# Substitutions in an antibody Fv against a BLUF domain-containing protein

The target is a BLUF domain-containing protein from *Aureimonas*: MLIRLTYASLLAHDCGPTCINDIVALSAPANQSRGITGVLAVDGERVLQILEGPKEAVVQLYEHIRKDDRHHGVVELDRAIIKAPHFEAWGMVKRSMADAVMLSETL

Starting Fv (numbered sequentially along each chain; H: is heavy, L: is light, and target residues have no prefix): VH: QVELVQSGAEVKKPGESLKISCKGSGYRFTKKPVGWVRQAPGKGLEWMGIIDLRNSNTRYSPSFQGQVTISADKSISTAYLQWSSLKASDTAMYYCATVNPLLWMIFYWGQGTLVTVSS VL: DIALTQPASVSGSPGQSITISCTGTSSDIERYKYVSWYQQHPGKAPKLMIYDVSKRLSGVSNRFSGSKSGNTASLTISGLQAEDEADYYCSSGDEETYNIVFGGGTKLTVL

Folding the sequences together gives this model.
Amino acid sequence: MLIRLTYASLLAHDCGPTCINDIVALSAPANQSRGITGVLAVDGERVLQILEGPKEAVVQLYEHIRKDDRHHGVVELDRAIIKAPHFEAWGMVKRSMADAVMLSETL
Amino acid sequence: QVELVQSGAEVKKPGESLKISCKGSGYRFTKKPVGWVRQAPGKGLEWMGIIDLRNSNTRYSPSFQGQVTISADKSISTAYLQWSSLKASDTAMYYCATVNPLLWMIFYWGQGTLVTVSS
Amino acid sequence: DIALTQPASVSGSPGQSITISCTGTSSDIERYKYVSWYQQHPGKAPKLMIYDVSKRLSGVSNRFSGSKSGNTASLTISGLQAEDEADYYCSSGDEETYNIVFGGGTKLTVL
């Protein structure tokens, strides 16, 4: 069963530009093997991410993301069952905050 | 398709109470905060306040703090705007709308509820 | 406390271009980061046209463009058509107060 999960968070003050890659994108090889794709946007300290894939894999990844103390204020904005993924099959695609927000509003 | 449907027009006298509603459909209601916008006849748009349905927090514009109550009943996907004692100056069109707080934009608008308060 | 100032009215002839300004009162440029523009025809609810300063909502004509310099945002409408006659509002978010602020609105007349 495939799901789409959207969340927002705030990066910790000492989380530099590559820090978010450690939290969400550096698991990309494991995510690809689990069929996880999506969108990541970062604007200053603000993070928005859309995750798509098998429910168990997405939920497990999200729980790891929630527990990472390099960001805070993690809020699940949406979770839905989907018939097919909307993004490329390879990893996480970075988009502008405006594009990611509009995707989250229209998907 | 996201839709916000508001309750019908109201004609009231000063001093009466009123509660108008805004029902969301086509999306998970708690996904999007709901804001309220006032437009007096022939005037511009005025922001009244917002309710964040995930945590039930409300924030009011300073001009409306203590003047109205914003609330919601998540079980029926409905937000409310309420007055305990209407004034003639409350005569206006009232819109509910979804707000995206990441870009501070208002995306989906209800059709409006005209409230007329006169002797 | 922030406010957005728009001209009360602008006018143009069909085919011309016009620009509507939206100027913030605070020198804190960060409060004007996310500017939106709304169009309202008489008797109708407003509708979102432009978000994040310059991005057009899907279905909005490319005759509409948005820009910003400092604390002044601009909506430019090229190739004016009669249907563009409406009221236009800018808005911005005030993160400190967690509220939206609207400009006073601009009535566009197409002569």

Every structure and binding outcome here is computed, and none comes from an experiment.

## Round 1: H:p.Trp104Phe, H:p.Phe107Leu, L:p.Ile100Val

Three side chains shrink. Only H:Phe107 has consistent target partners: Met102, Glu105 and Thr106.

The variant scores about level with the start, which remains the working design. H:Leu107 keeps Met102 and Glu105, suggesting that the aromatic ring and its reach to Thr106 are dispensable.

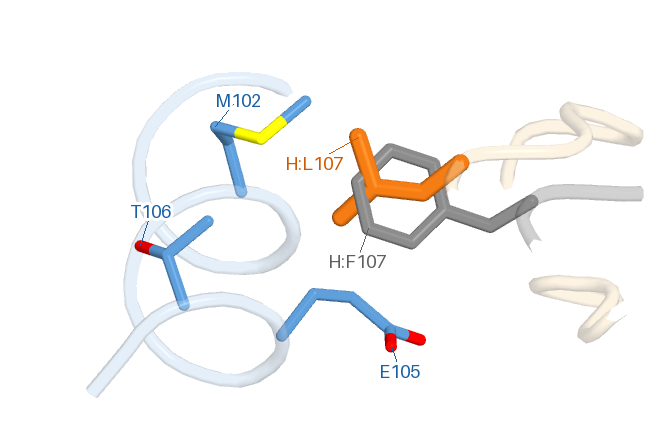
H:p.Phe107Leu beside Met102, Glu105 and Thr106, with the old side chain gray, the new one orange and target residues blue. Dashes in these pictures mark polar contacts in a single prediction; the text goes by what most predictions agree on, which may be fewer bonds.

## Round 2: H:p.Arg28Leu, H:p.Lys31Leu, H:p.Arg54Asn, H:p.Phe107Trp

H:Lys31 forms a salt bridge with Asp78 and hydrogen-bonds to the Ser104 backbone. The two arginines graze the stretch from Val75 to Arg79, while H:Phe107 rests on the Met102 helix.

This combination is predicted to weaken binding greatly, and no reliable complex emerges. Removing positive charge around Asp78 is a plausible cause, though the bulkier tryptophan could contribute.

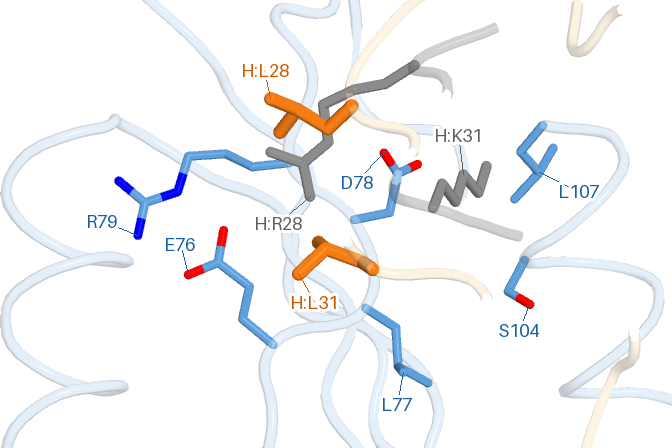
H:p.Lys31Leu and H:p.Arg28Leu near Asp78, Arg79 and Ser104.

## Round 3: H:p.Lys31Arg, H:p.Phe107Val, L:p.Asn99Glu

H:Lys31 pairs with Asp78, H:Phe107 covers part of the helix, and L:Asn99 has no lasting partner.

The variant scores far below the working design and cannot be placed with confidence. Arginine preserves the positive charge, so its shape, valine's short reach or the added acid may be responsible.

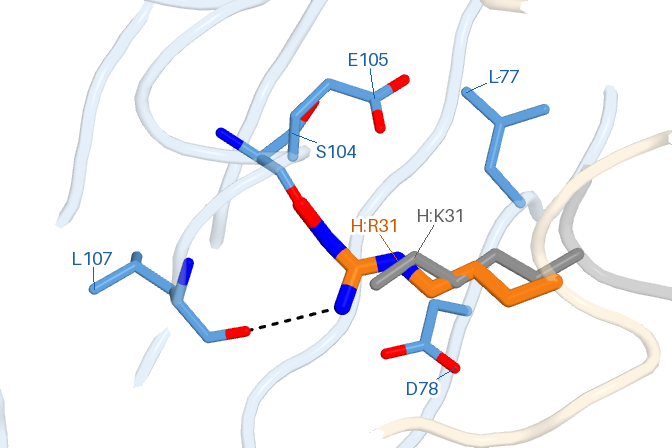
H:p.Lys31Arg near Asp78, Ser104 and Glu105.

## Round 4: H:p.Pro101Ile, H:p.Leu102Trp, H:p.Phe107Leu

All three sit in CDR-H3. H:Pro101 brushes Arg46, and H:Phe107 lies on the helix. H:Leu102 contacts Leu48 and Val101 and makes a backbone hydrogen bond to Arg46.

The set is predicted to strengthen binding and becomes the working design. H:Trp102 loses the hydrogen bond but spans Ala8, Arg46 and Leu48 on the strands and Met97 and Val101 on the helix. H:Ile101 has no stable contact, and H:Leu107 behaves as in round 1. The broad indole probably fills this largely nonpolar site more fully, although its effect is not isolated.

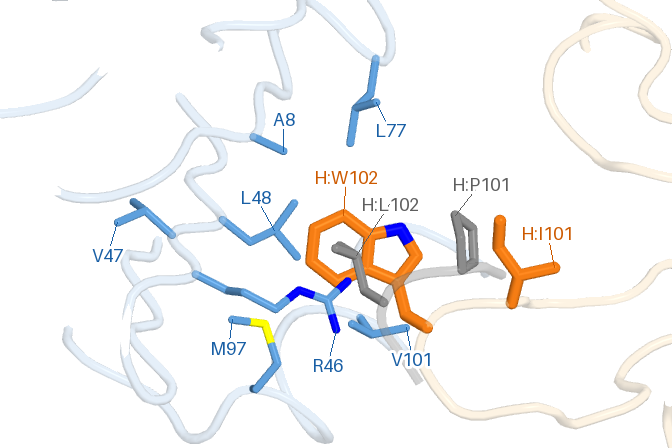
H:p.Leu102Trp and H:p.Pro101Ile with Ala8, Arg46, Leu48, Met97 and Val101.

## Round 5: H:p.Arg28Lys, H:p.Pro33Tyr, L:p.Lys55Asn, L:p.Glu95Asp

In CDR-H1, H:Arg28 now pairs with Asp78 and hydrogen-bonds to the Leu77 backbone. L:Lys55 lies against Ala98 and forms a salt bridge with Asp99. Neither H:Pro33 nor L:Glu95 engages the target.

The variant is superior by the score, and all four substitutions are carried forward. H:Lys28 keeps Asp78 and bonds to the backbone of Ser104 and Leu107, while H:Tyr27 gains contact with Asp78 and Ala80. Lysine's amine suits the exposed carbonyls at a helix end. These gains may outweigh the lost Asp99 salt bridge and the backbone bonds that H:Lys31 and H:Lys32 give up.

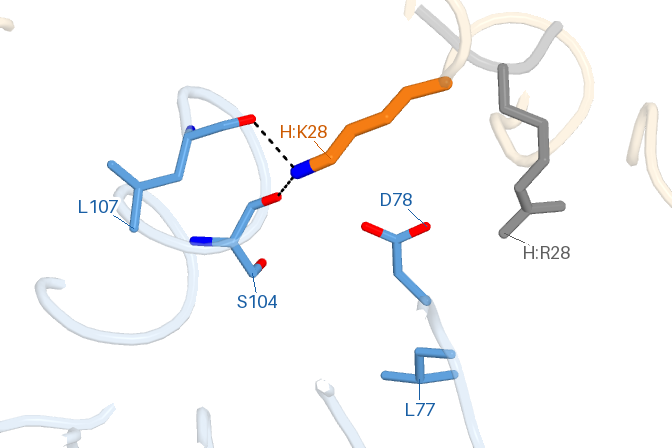
H:p.Arg28Lys among Leu77, Asp78, Ser104 and Leu107.

## Round 6: H:p.Lys28Arg, H:p.Ile101Val, H:p.Met105Phe

H:Lys28 links Asp78 to the helix end, H:Met105 leans on Met102, and H:Ile101 has no regular partner.

These substitutions are expected to hurt considerably. The binder shifts, with H:Phe105 meeting Val101 and Glu105 instead of Met102. H:Arg28 keeps the salt bridge without the backbone bonds, and H:Tyr27 disengages. New contacts, including H:Trp102 with Leu77, apparently fail to compensate.

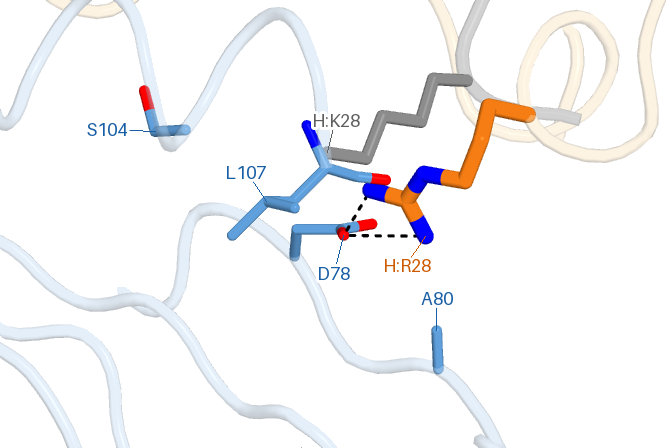
H:p.Lys28Arg with Asp78, Ala80, Ser104 and Leu107.

## Round 7: H:p.Leu53Met, L:p.Ile29Val, L:p.Leu57Pro

L:Leu57, in CDR-L2, sits against Met102. The other two residues make no sustained contact.

The variant scores above the working design and replaces it. L:Pro57 only skims Met102, and H:Met53 and L:Val29 gain no partners, so the contacts do not explain the improvement.

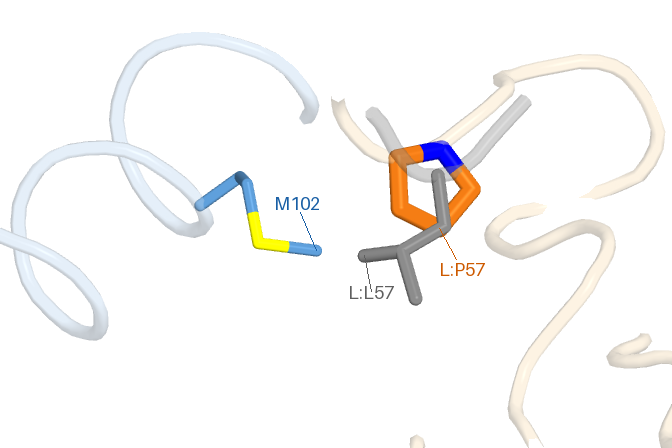
L:p.Leu57Pro beside Met102.

## Round 8: H:p.Arg54Thr, H:p.Leu107Gly, H:p.Tyr108Leu, L:p.Asn55Phe

H:Arg54 hydrogen-bonds to the Leu77 backbone, and H:Leu107 contacts Met102 and Glu105. H:Tyr108 and L:Asn55 lightly touch opposite ends of the helix.

The result is far inferior by the score, with no dependable binding geometry. Glycine removes a packing side chain and may loosen CDR-H3, but the other substitutions could share the blame.

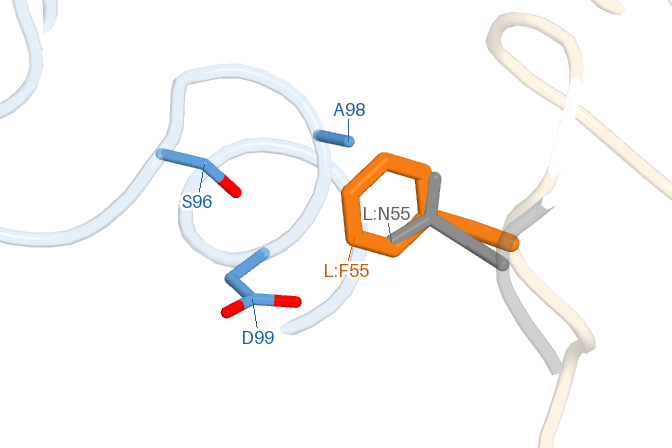
L:p.Asn55Phe near Ser96, Ala98 and Asp99.

## Round 9: H:p.Trp102Tyr, L:p.Tyr51Asp, L:p.Asp52Glu

H:Trp102 bridges strands and helix. The framework residue L:Tyr51 covers Ala98 and Met102, and L:Asp52 also meets Ala98.

The substitutions are predicted to weaken binding sharply, leaving the complex uncertain. Tyrosine may underfill the tryptophan site, and a carboxylate at L:51 would be costly to bury against nonpolar side chains.

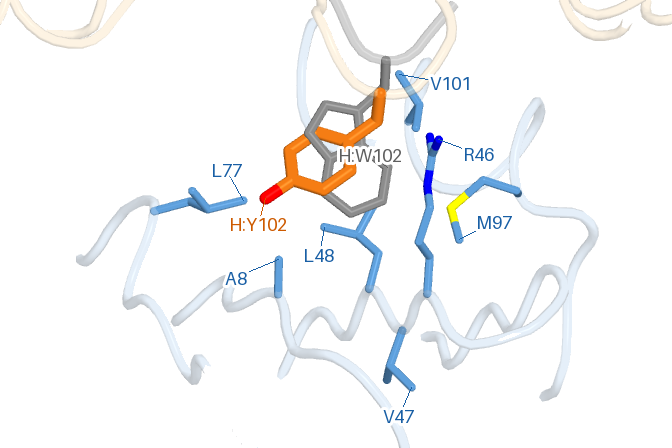
H:p.Trp102Tyr with Ala8, Arg46, Leu48, Met97 and Val101.

## Round 10: H:p.Lys31Glu, H:p.Trp102Ile, L:p.Asn55Leu

H:Lys31 pairs with Asp78, H:Trp102 occupies the site around Leu48, and L:Asn55 grazes Ala98 and Asp99.

The variant scores far below the working design, and its placement is unresolved. Glutamate probably repels Asp78, while isoleucine offers less surface than an indole.

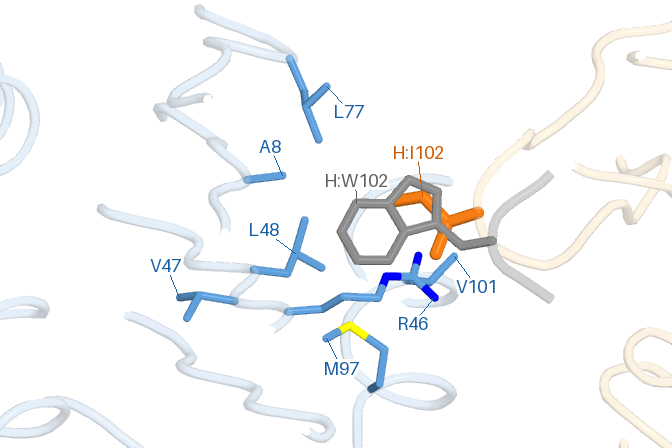
H:p.Trp102Ile facing Ala8, Leu48, Met97 and Val101.

## Round 11: H:p.Lys28Leu, L:p.Tyr34Phe, L:p.Tyr51Gly, L:p.Asn55Asp

H:Lys28 bonds to the backbone of Ser104 and Leu107, and L:Tyr51 covers Ala98 and Met102. L:Tyr34 brushes Arg46, as L:Asn55 does Ala98 and Asp99.

This set is expected to hurt badly and yields no credible complex. Leucine's side chain cannot donate hydrogen bonds, glycine uncovers the helix, and aspartate brings like charge toward Asp99. Any of these could matter.

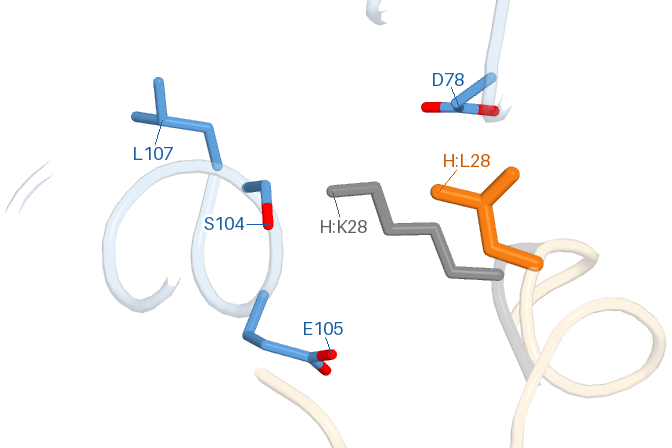
H:p.Lys28Leu overlaid on the working design's pose, near Asp78, Ser104 and Leu107.

## Round 12: H:p.Lys31Arg, H:p.Tyr108Gly, L:p.Tyr34Phe, L:p.Tyr51Asn

H:Lys31 holds Asp78, and L:Tyr51 rests on the helix. H:Tyr108 and L:Tyr34 make only marginal contact.

By the score, the variant is greatly inferior, and no trustworthy arrangement appears. Losing the L:51 ring is again a candidate cause, but so is arginine at H:31, which also features in round 3.

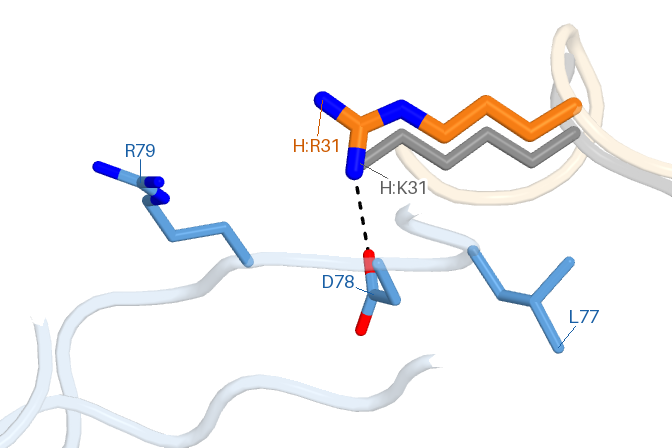
H:p.Lys31Arg beside Leu77, Asp78 and Arg79.

## Round 13: H:p.Trp102Ile, H:p.Tyr108Thr, L:p.Tyr51Ala, L:p.Pro57Tyr

H:Trp102 spans strands and helix, L:Tyr51 meets Ala98 and Met102, and H:Tyr108 and L:Pro57 skim the helix.

Together the substitutions are predicted to weaken binding severely. H:Ile102 keeps Met97 and Val101 and makes a backbone bond to Arg46, but misses Ala8 and Leu48. L:Ala51 hardly reaches Met102, H:Leu107 loses it, and H:Thr108 and L:Tyr57 find no partner. Reduced packing at both nonpolar patches likely outweighs gains such as a hydrogen bond from L:Tyr34 to Arg46.

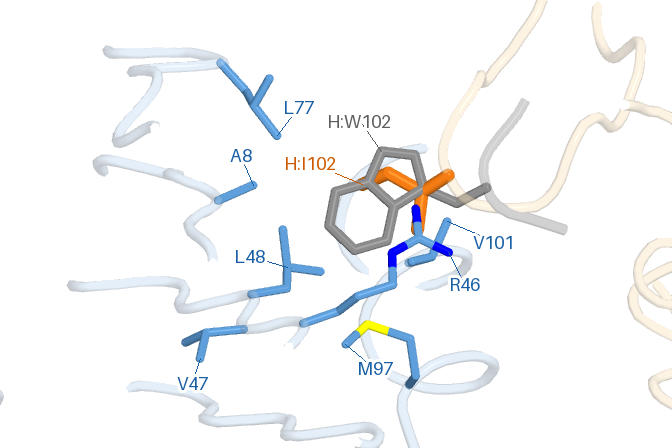
H:p.Trp102Ile with Ala8, Arg46, Leu48, Met97 and Val101.

## Round 14: H:p.Lys32Asn, H:p.Trp102Gly, H:p.Leu107Lys

H:Lys32 forms a salt bridge with Glu105, H:Trp102 fills the site around Leu48, and H:Leu107 contacts Met102 and Glu105.

The variant scores far below the working design, with no settled orientation. It probably suffers from losing both an ion pair and the indole while placing a charge beside Met102.

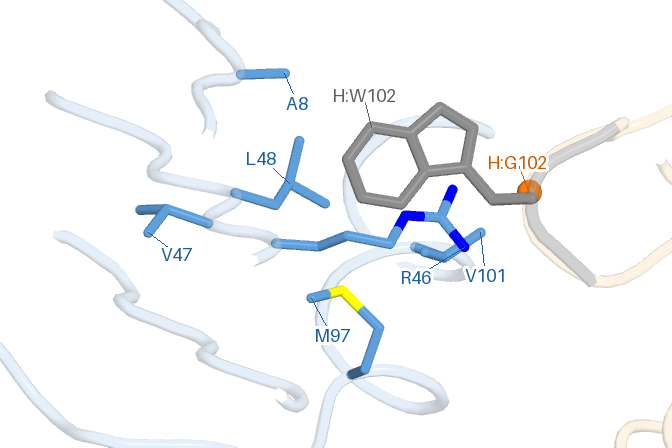
H:p.Trp102Gly overlaid on the working design's pose, near Ala8, Leu48, Met97 and Val101.

## Round 15: H:p.Lys28Tyr, H:p.Leu103Tyr, L:p.Asp52Trp

H:Lys28 bonds to the helix end, H:Leu103 nestles against Ala98 and Val101, and L:Asp52 adjoins Ala98.

The three aromatic substitutions are expected to hurt substantially, and the complex cannot be modelled reliably. Large rings may crowd the close approach to Ala98, and tyrosine may not reproduce lysine's hydrogen bonds.

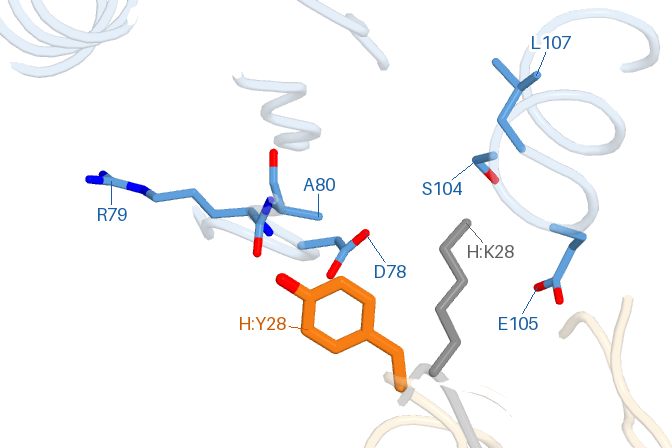
H:p.Lys28Tyr overlaid on the working design's pose, near Asp78, Ser104 and Leu107.

## The final design

The best design carries the substitutions of rounds 4, 5 and 7. It scores far above the start, and its interface is predicted with moderate confidence.

Final sequence: VH: QVELVQSGAEVKKPGESLKISCKGSGYKFTKKYVGWVRQAPGKGLEWMGIIDMRNSNTRYSPSFQGQVTISADKSISTAYLQWSSLKASDTAMYYCATVNIWLWMILYWGQGTLVTVSS VL: DIALTQPASVSGSPGQSITISCTGTSSDVERYKYVSWYQQHPGKAPKLMIYDVSNRPSGVSNRFSGSKSGNTASLTISGLQAEDEADYYCSSGDDETYNIVFGGGTKLTVL

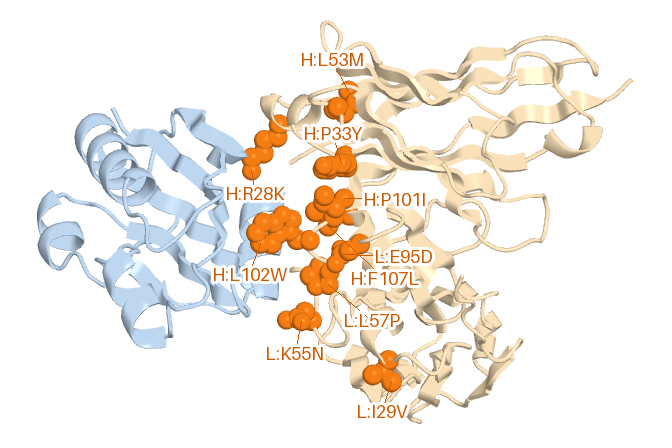
The final complex, with the target pale blue, the binder pale orange and side chains that differ from the start as orange spheres.

## What this target wants from a binder

The predictions favor a large aromatic at H:102, where tryptophan reaches from Ala8 and Leu48 to Met97 and Val101. Along the helix, they favor medium nonpolar side chains at H:103, H:105 and H:107 (where phenylalanine also fits), with L:Tyr51 and the compact L:Asp52 beside Ala98.

Around this core, they favor positive charges and hydrogen-bond donors: H:Tyr27 and H:Lys31 for Asp78, H:Lys32 for Glu105, H:Lys28 for the helix end and H:Arg54 for the Leu77 backbone.

They disfavor combinations that shrink H:Trp102 or L:Tyr51, strip positive charge from CDR-H1, put charge against Met102 or add bulk near Ala98. Because every round changes several residues, each single-position preference remains an inference.